# Side-chain changes in a minibinder against a protein-glutamate methylesterase

An isoleucine, set in a loop between a proline and a pair of glycines, is the most distinctive residue of this site on a protein-glutamate methylesterase from a Chthoniobacterales bacterium. A 68-residue minibinder meets the site mainly through its second and third helices. All structures and effects on binding described here are computed, not measured.

Target: MKRDIVVIGAPIGGAAALAQLVRGLPRDFDAAVFVVLHTAPDTPILLADVLNAPGGIRAAAAIHGEPVRRGRVYVAIENKHLLLRAEAVNLSDGNGRVQRPSIDALFESAAESYNGRVVGVILLHAREEGRDGLRAIRRAGGRTVTHRNESMSEAPRDAETGEPLSDRHVELEQIVGQLLAYAAGQE

Starting binder: DRRRREFLAFLEELRREFKKRGFDELAEYVDEVERAYENGDIPFEVAVLFAIMIIAYFIEEERERRRR

Predicted starting complex, target first:
């Protein structure tokens, strides 16, 4: 099964890892990529511009209602959840009291809409958020990749059940290759 | 290069200041920027922006802690 819906979440400290990963994706990457990076409120950083590298996949701030297309990176914007609904991008306010954008919200909506086509990636760590999203992706038949590093040396597990939350727990430099393999339909 | 050395020295000072103030997690974030920059995985301008973003996060965290 080709897994062509890639969702990536990172805490604010994972910005460098996120940039390295996304800037390393080929221009013709055969998947649609969706990115949530936690930032401080009102931080004026144009993340999409930072993620663009010469010859690499194109990144842009997500636009509500636009169709999901392969070979693009959709970047969540401040104060909106980035969700996948009805094969389109949905930017939602939610209830206004939770972190927006939310990694779990993106991952869960992708799992609900695309099931086994989804690959979820967590960079740096999942201390505050990301574990519920990883679980949702795995339960829907998707795959999960977590970034092995000093902040997350062991693959995450469900705290209550001990269930694995990672299908692959690998160093950052290996993640591009893993995403290419999943997009090509490898297990 | 002089710019590279000065920036790395700044990151080291920032890391030390975060540890001194009990923000070990933010010191980890500085390590990630330094790694990516030293390895040539991100250009200087991007590394500077990410350092600024970490500082902005620190300022907001300090503000919230003082309100509790």
């Amino acid at each position: 099964m080709k897994r062509d819906i890639v969702v990536i979440g990172a805490p604010i400290g994972g910005a460098a890892a996120l940039a390295q990963l996304v800037r390393g994706l080929p221009r013709d990457f055969d998947a649609a990529v969706f990115v949530v990076l936690h930032t401080a409120p009102d931080t004026p950083i144009l993340l999409a511009d930072v993620l663009n590298a010469p010859g690499g996949i194109r990144a842009a701030a997500a636009i509500h209602g636009e169709p999901v297309r392969r070979g693009r990176v959709y970047v969540a914007i401040e104060n909106k959840h980035l969700l996948l609904r009805a094969e389109a991008v949905n930017l939602s306010d939610g209830n206004g009291r939770v972190q927006r954008p939310s990694i779990d919200a993106l991952f869960e909506s992708a799992a609900e809409s695309y099931n086994g086509r989804v690959v979820g990636v967590i960079l740096l760590h999942a201390r505050e958020e990301g574990r519920d999203g990883l679980r949702a992706i795995r339960r829907a038949g998707g795959r999960t990749v977590t970034h092995r590093n000093e902040s997350m040396s062991e693959a995450p597990r469900d705290a209550e059940t001990g269930e694995p939350l990672s299908d692959r727990h690998v160093e950052l430099e290996q993640i591009v290759g893993q995403l290419l393999a999943y997009a090509a339909g490898q297990e | 290069d002089r710019r590279r050395r000065e920036f790395l020295a700044f990151l080291e000072e920032l890391r030390r200041e975060f540890k001194k103030r009990g923000f070990d997690e933010l010191a980890e974030y500085v390590d990630e920027v330094e790694r990516a920059y030293e390895n040539g995985d991100i250009p200087f301008e991007v590394a500077v922006l990410f350092a600024i973003m970490i500082i902005a996060y620190f300022i907001e965290e300090e503000r919230e802690r003082r309100r509790r």

In the starting model, binder Tyr29, Met53 and Tyr57 surround that residue, target Ile12. Changes always refer to the binder, and each mutant is built on the best design so far and compared with it.

## 1. Leu49Gly

The Leu49Gly mutant is predicted to bind far more weakly than the starting design. Leu49, in helix 3, only grazes target Val50, yet with glycine no reliable complex emerges. Glycine removes the side chain and favors helices poorly, either of which could explain the loss.

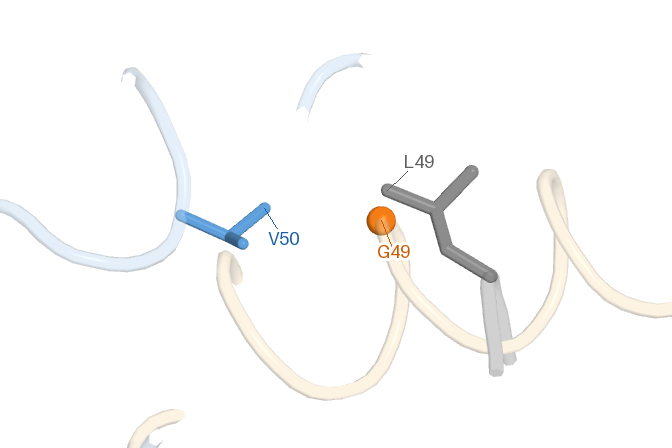
Leu49Gly beside target Val50, with the old side chain in gray, the new in orange and target residues in blue. Dashes in these pictures mark polar contacts in a single prediction; the description keeps to bonds found in a majority of the models.

## 2. Pro43Gln + Tyr57Phe + Glu60Ile

The complex bearing Pro43Gln + Tyr57Phe + Glu60Ile is likely much looser than the starting one. Originally, loop residue Pro43 brushes target Arg23, while in helix 3 Tyr57 rests on target Ile12 and Ala40, and Glu60 brushes target Pro41. The mutant cannot be placed with confidence, and no single change can be blamed.

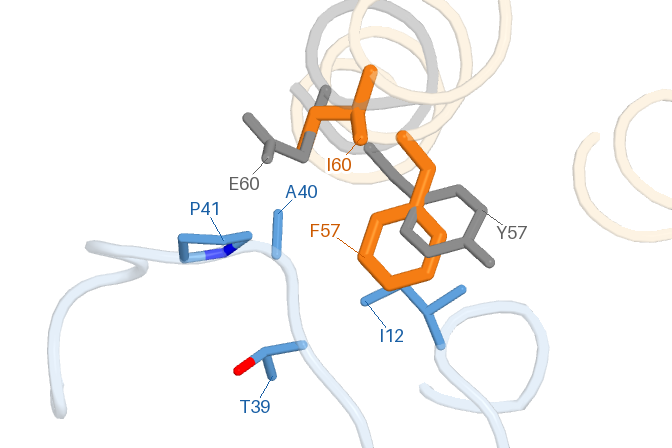
Tyr57Phe and Glu60Ile with target Ile12, Thr39, Ala40 and Pro41.

## 3. Arg35Glu + Ile42Tyr + Phe50Gly

After Arg35Glu + Ile42Tyr + Phe50Gly, the binder is expected to roughly match the starting affinity, in a shifted pose. Position 35, in helix 2, trades a hydrogen bond to target Gln20 for an unfavorable approach to target Glu150. Gly50 gives up the phenylalanine's packing on target Ala15, Ala16, Ala19 and Val50. Perhaps in compensation, Tyr42 in the loop lies against target Ala16, Gln20 and Leu172 and hydrogen-bonds to the Ala17 backbone.

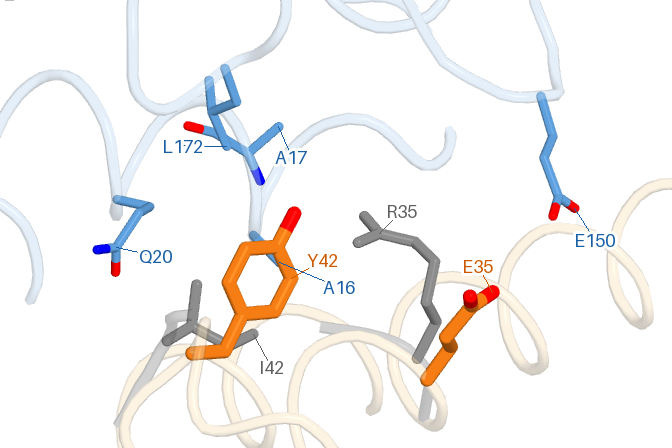
Ile42Tyr and Arg35Glu near target Ala16, Ala17, Gln20, Glu150 and Leu172, with the old binder laid onto the new pose.

## 4. Leu49Met

For Leu49Met, the prediction is worse binding. Methionine reaches target Ile45 and Val50, making more contact than leucine, so the contacts do not explain the decline.

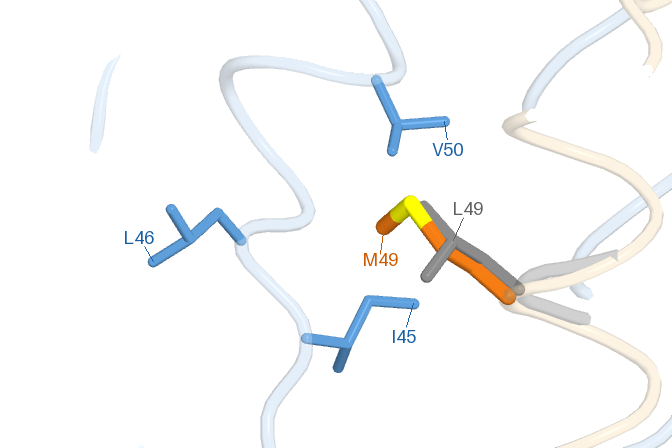
Leu49Met with target Ile45, Leu46 and Val50.

## 5. Glu60Tyr

The Glu60Tyr mutant is predicted to bind more tightly than the starting design. Where glutamate hardly reaches target Pro41, tyrosine lies against both Ala40 and Pro41. An aromatic face plausibly suits this nonpolar loop better than a carboxylate does. The change is carried forward.

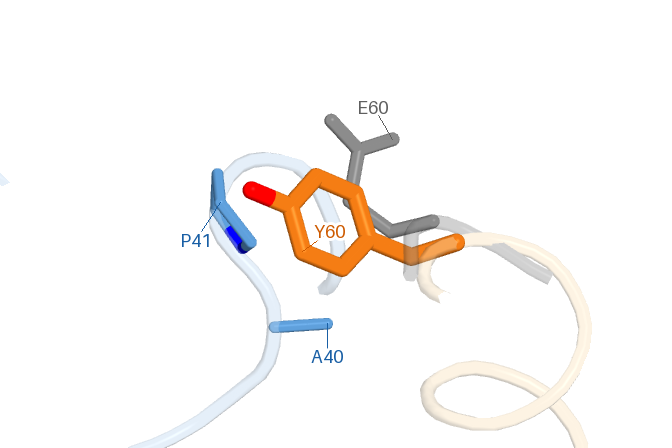
Glu60Tyr with target Ala40 and Pro41.

## 6. Glu32Lys

With Glu32Lys, the complex is likely looser than with the best design so far. Either side chain, projecting from helix 2, rests on target Leu124. Nearby, binder Glu28 loses its salt bridge to target Arg127 and hydrogen bond to Ser151. The charge reversal may disturb this edge, though those lost bonds need not be the cause.

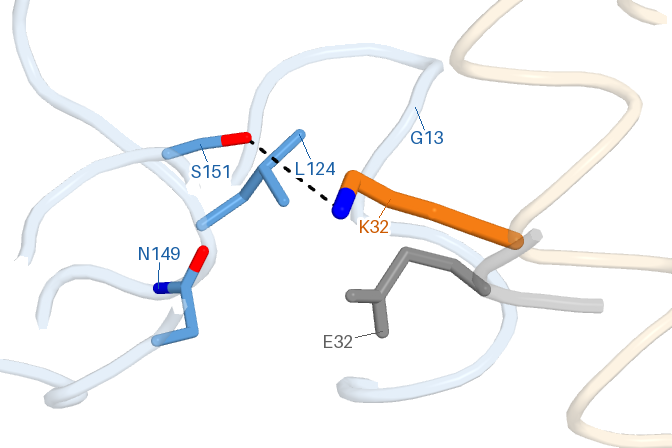
Glu32Lys with target Gly13, Leu124, Asn149 and Ser151.

## 7. Asp41Gly + Pro43Asp + Met53Lys

Asp41Gly + Pro43Asp + Met53Lys brings a large predicted loss in affinity. In the binder's loop, Gly41 retains little contact with target Gln20, although Asp43 gains a salt bridge to target Arg23. In helix 3, Lys53 hydrogen-bonds to the target Pro44 backbone but abandons methionine's packing on Ile12. A charge in these greasy surroundings is a plausible cost, but is not tested alone.

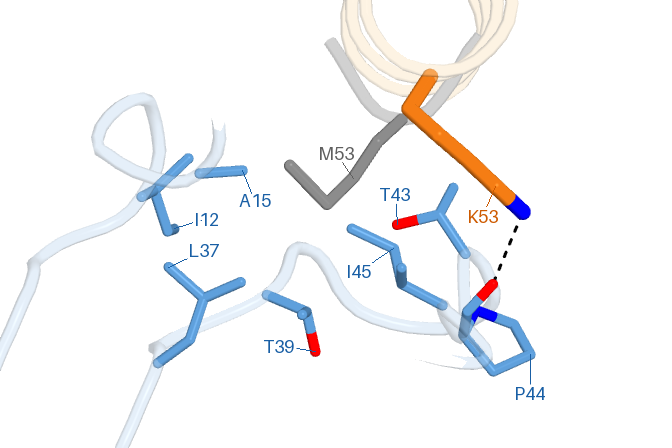
Met53Lys among target Ile12, Leu37, Thr39, Pro44 and Ile45.

## 8. Val46Ile

Val46Ile likely makes no difference to binding. Both branched side chains pack from helix 3 onto target Val50, and the extra carbon finds no new partner. Valine stays.

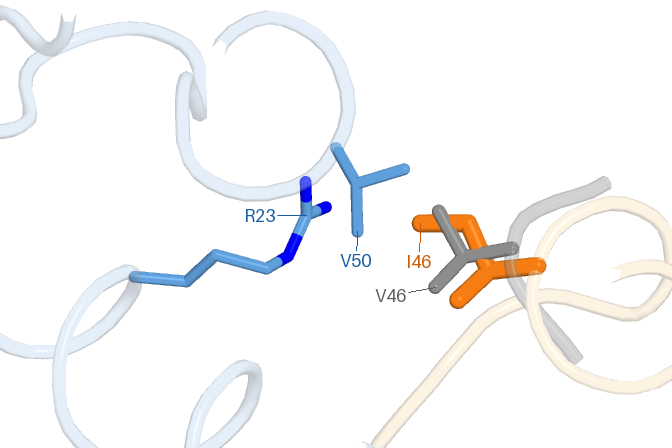
Val46Ile with target Arg23 and Val50.

## 9. Leu49Tyr

The Leu49Tyr mutant is predicted to bind more tightly than the best design so far. Leucine's glancing contact with target Val50 gives way to a ring that covers target Leu46 and Val50, with a hydrogen bond to the Leu46 backbone. Pairing a nonpolar face with a polar tip may help in this setting. Tyr49 is kept alongside Tyr60.

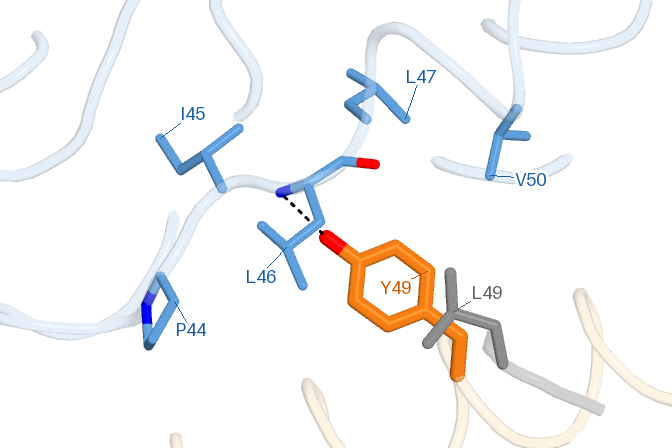
Leu49Tyr with target Leu46, Leu47 and Val50.

## 10. Glu25Lys

The complex bearing Glu25Lys is likely far looser. Glu25, in helix 2, forms a salt bridge with target Arg127, despite lying near target Glu128. Lysine puts a positive charge beside that arginine, probably turning attraction into repulsion.

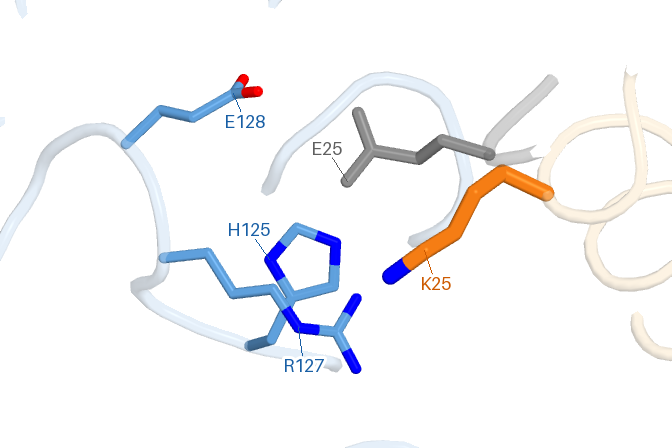
Glu25Lys with target His125, Arg127 and Glu128.

## 11. Ala56Lys

After Ala56Lys, the binder is expected to lose affinity. Alanine in helix 3 just reaches target Ala40, and lysine merely skims Ala40 and Pro44. The long, charged side chain finds no partner, but the contacts reveal no clear penalty.

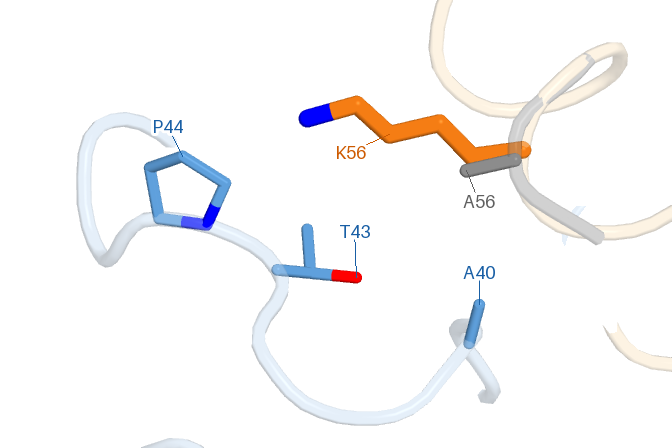
Ala56Lys with target Ala40, Thr43 and Pro44.

## 12. Phe50Leu

The outlook for Phe50Leu is likely worse binding. Leucine in helix 3 keeps the contact with target Ala15 and Ala16 but falls short of target Val50, and binder Glu28 loses its polar bonds. The shorter reach may matter with these particular neighbors.

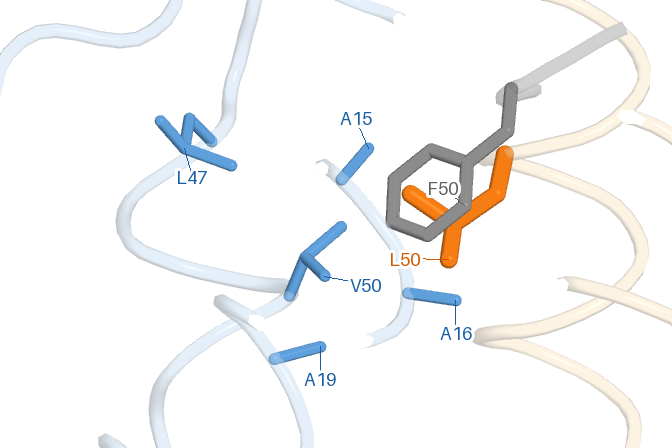
Phe50Leu with target Ala15, Ala16, Ala19 and Val50.

## 13. Tyr29Thr

The Tyr29Thr mutant and the best design so far are predicted to bind about equally. Threonine in helix 2 still meets target Ile12 and Gly13, but lacks tyrosine's packing on Leu124 and hydrogen bond to His125. Binder Glu28 again loses its bonds, so these interactions all appear dispensable. The change is not adopted here.

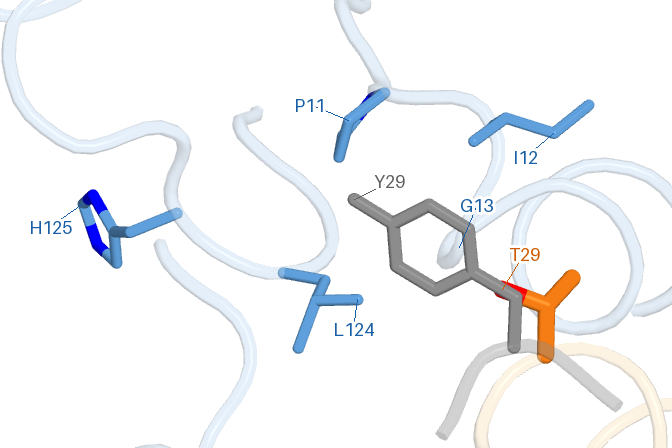
Tyr29Thr with target Ile12, Gly13, Leu124 and His125.

## 14. Tyr29Val + Ala36Val + Asp41Asn

With Tyr29Val + Ala36Val + Asp41Asn, the complex is likely much looser. Of tyrosine's partners, Val29 keeps only target Gly13, while Val36 in helix 2 presses on target Ala16 and Asn41 settles against target Gln20. Valines favor helices poorly and might strain this one, but the contacts identify no culprit.

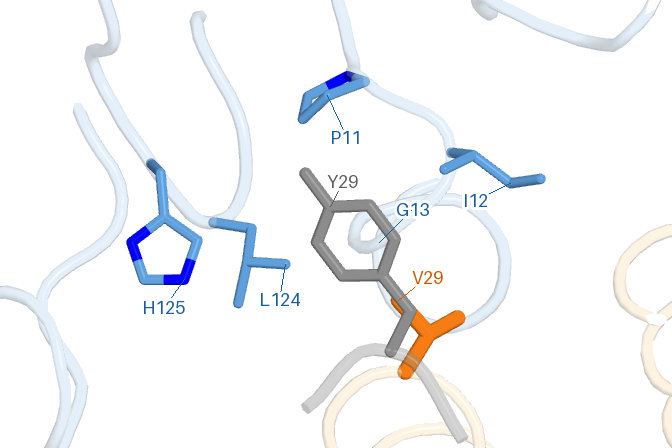
Tyr29Val with target Ile12, Gly13, Leu124 and His125.

## 15. Glu25Leu + Ala56Thr + Tyr60Met

After Glu25Leu + Ala56Thr + Tyr60Met, predicted affinity falls steeply. Leu25 cannot form the salt bridge to target Arg127, and Met60 surrenders most of the ring's contact with target Ala40 and Pro41, although Thr56 now rests on Ala40. The losses at 25 and 60 agree with the earlier single changes, but their shares cannot be separated.

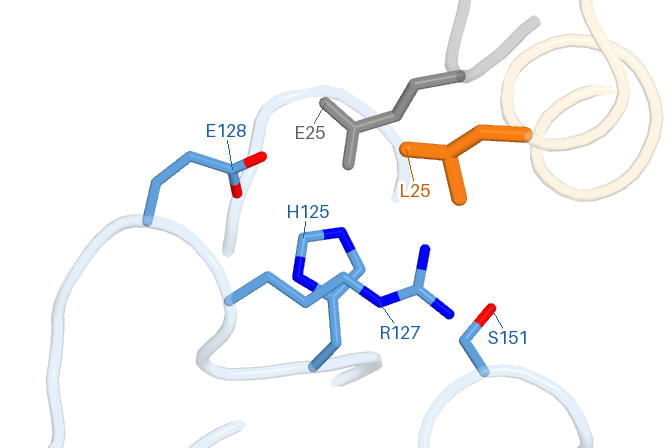
Glu25Leu with target His125, Arg127, Glu128 and Ser151.

## 16. Tyr29Thr + Phe50Leu + Met53Leu

For Tyr29Thr + Phe50Leu + Met53Leu, the prediction is better binding. Thr29 keeps only target Gly13, Leu50 keeps target Ala15 and Ala16, and position 53 moves from target Ile12, Leu37 and Thr43 onto Thr39. Binder Pro43 and Val46 now lean on target Arg23, and Tyr49 gains a hydrogen bond to the target Leu47 backbone.

Alone, Tyr29Thr is predicted to be neutral and Phe50Leu unfavorable, while Met53Leu is never isolated. The smaller side chains may together let the helices seat differently. All three are carried forward.

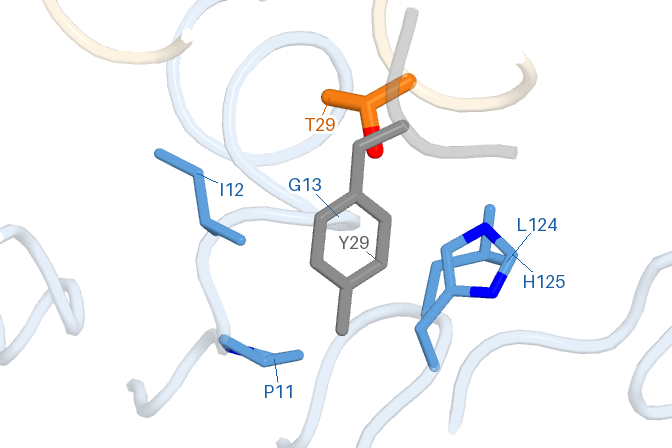
Tyr29Thr with target Pro11, Ile12, Gly13, Leu124 and His125.

## 17. Asp41Lys + Tyr57Val + Glu61Arg

The Asp41Lys + Tyr57Val + Glu61Arg mutant is predicted to bind about as well as the best design so far. Lys41 rests on target Gln20 as aspartate does, and Val57 preserves tyrosine's contact with target Ile12 and Thr39. Arg61, in helix 3, only grazes Ile12, where glutamate has no steady partner. The similar packing may explain the tie, and none is kept.

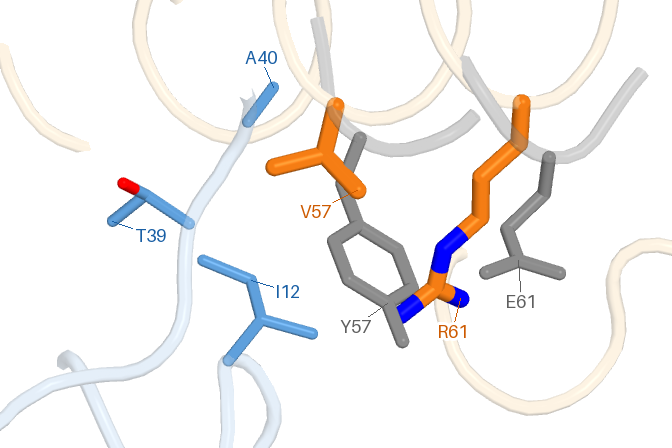
Tyr57Val and Glu61Arg with target Ile12, Thr39 and Ala40.

## 18. Tyr49Leu

The complex bearing Tyr49Leu is likely no different in strength from that of the best design so far. The hydrogen bonds to the target Leu46 and Leu47 backbone disappear, but leucine now packs on target Asp49 and Val50, and binder Leu50 also reaches Val50. Tyrosine's earlier advantage thus seems to depend on its neighbors. Tyr49 stays.

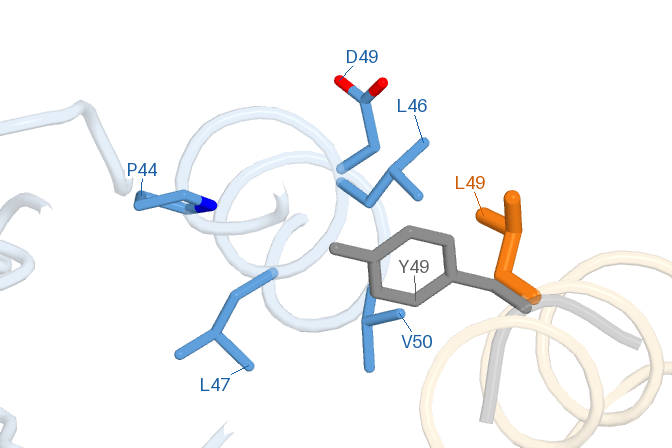
Tyr49Leu with target Leu46, Leu47, Asp49 and Val50.

## What the target wants from a binder

The best design overall carries Tyr29Thr + Leu49Tyr + Phe50Leu + Met53Leu + Glu60Tyr. Its interface is modelled with confidence, and it is predicted to bind far better than the start.

Final binder: DRRRREFLAFLEELRREFKKRGFDELAETVDEVERAYENGDIPFEVAVYLAILIIAYFIYEERERRRR

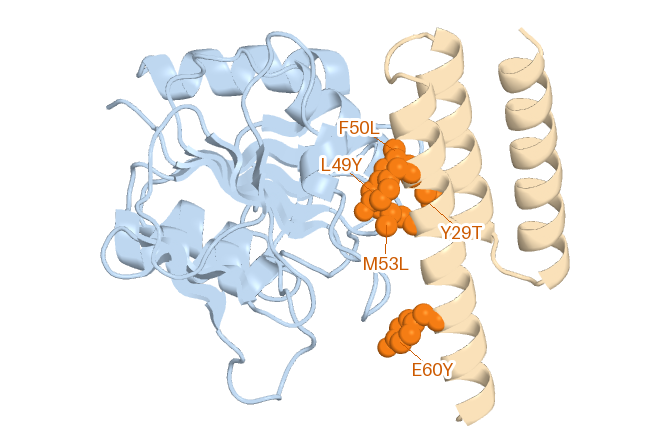
The final complex, with the target in pale blue, the binder in pale orange and side chains that differ from the start as orange spheres.

The predictions favor a largely nonpolar face on helix 3. Binder Val46 and Tyr49 cover target Val50, Leu50 lies on target Ala15 and Ala16, and Leu53, Ile54 and Tyr57 share the patch at target Ile12 and Thr39. They favor an aromatic ring at 60, over target Ala40 and Pro41, and tyrosine at 49, or leucine once its neighbors are smaller. At the edges, binder Thr29 meets target Gly13, Asp41 meets Gln20 and Pro43 meets Arg23. The smaller residues at 29, 50 and 53 are supported only as a set.

The predictions also favor keeping glutamate at 25, which pairs with target Arg127 in earlier models, although it is not among the final design's main contacts. They argue against glycine or methionine at 49, and against lysine at 25, 32, 56 and possibly 53.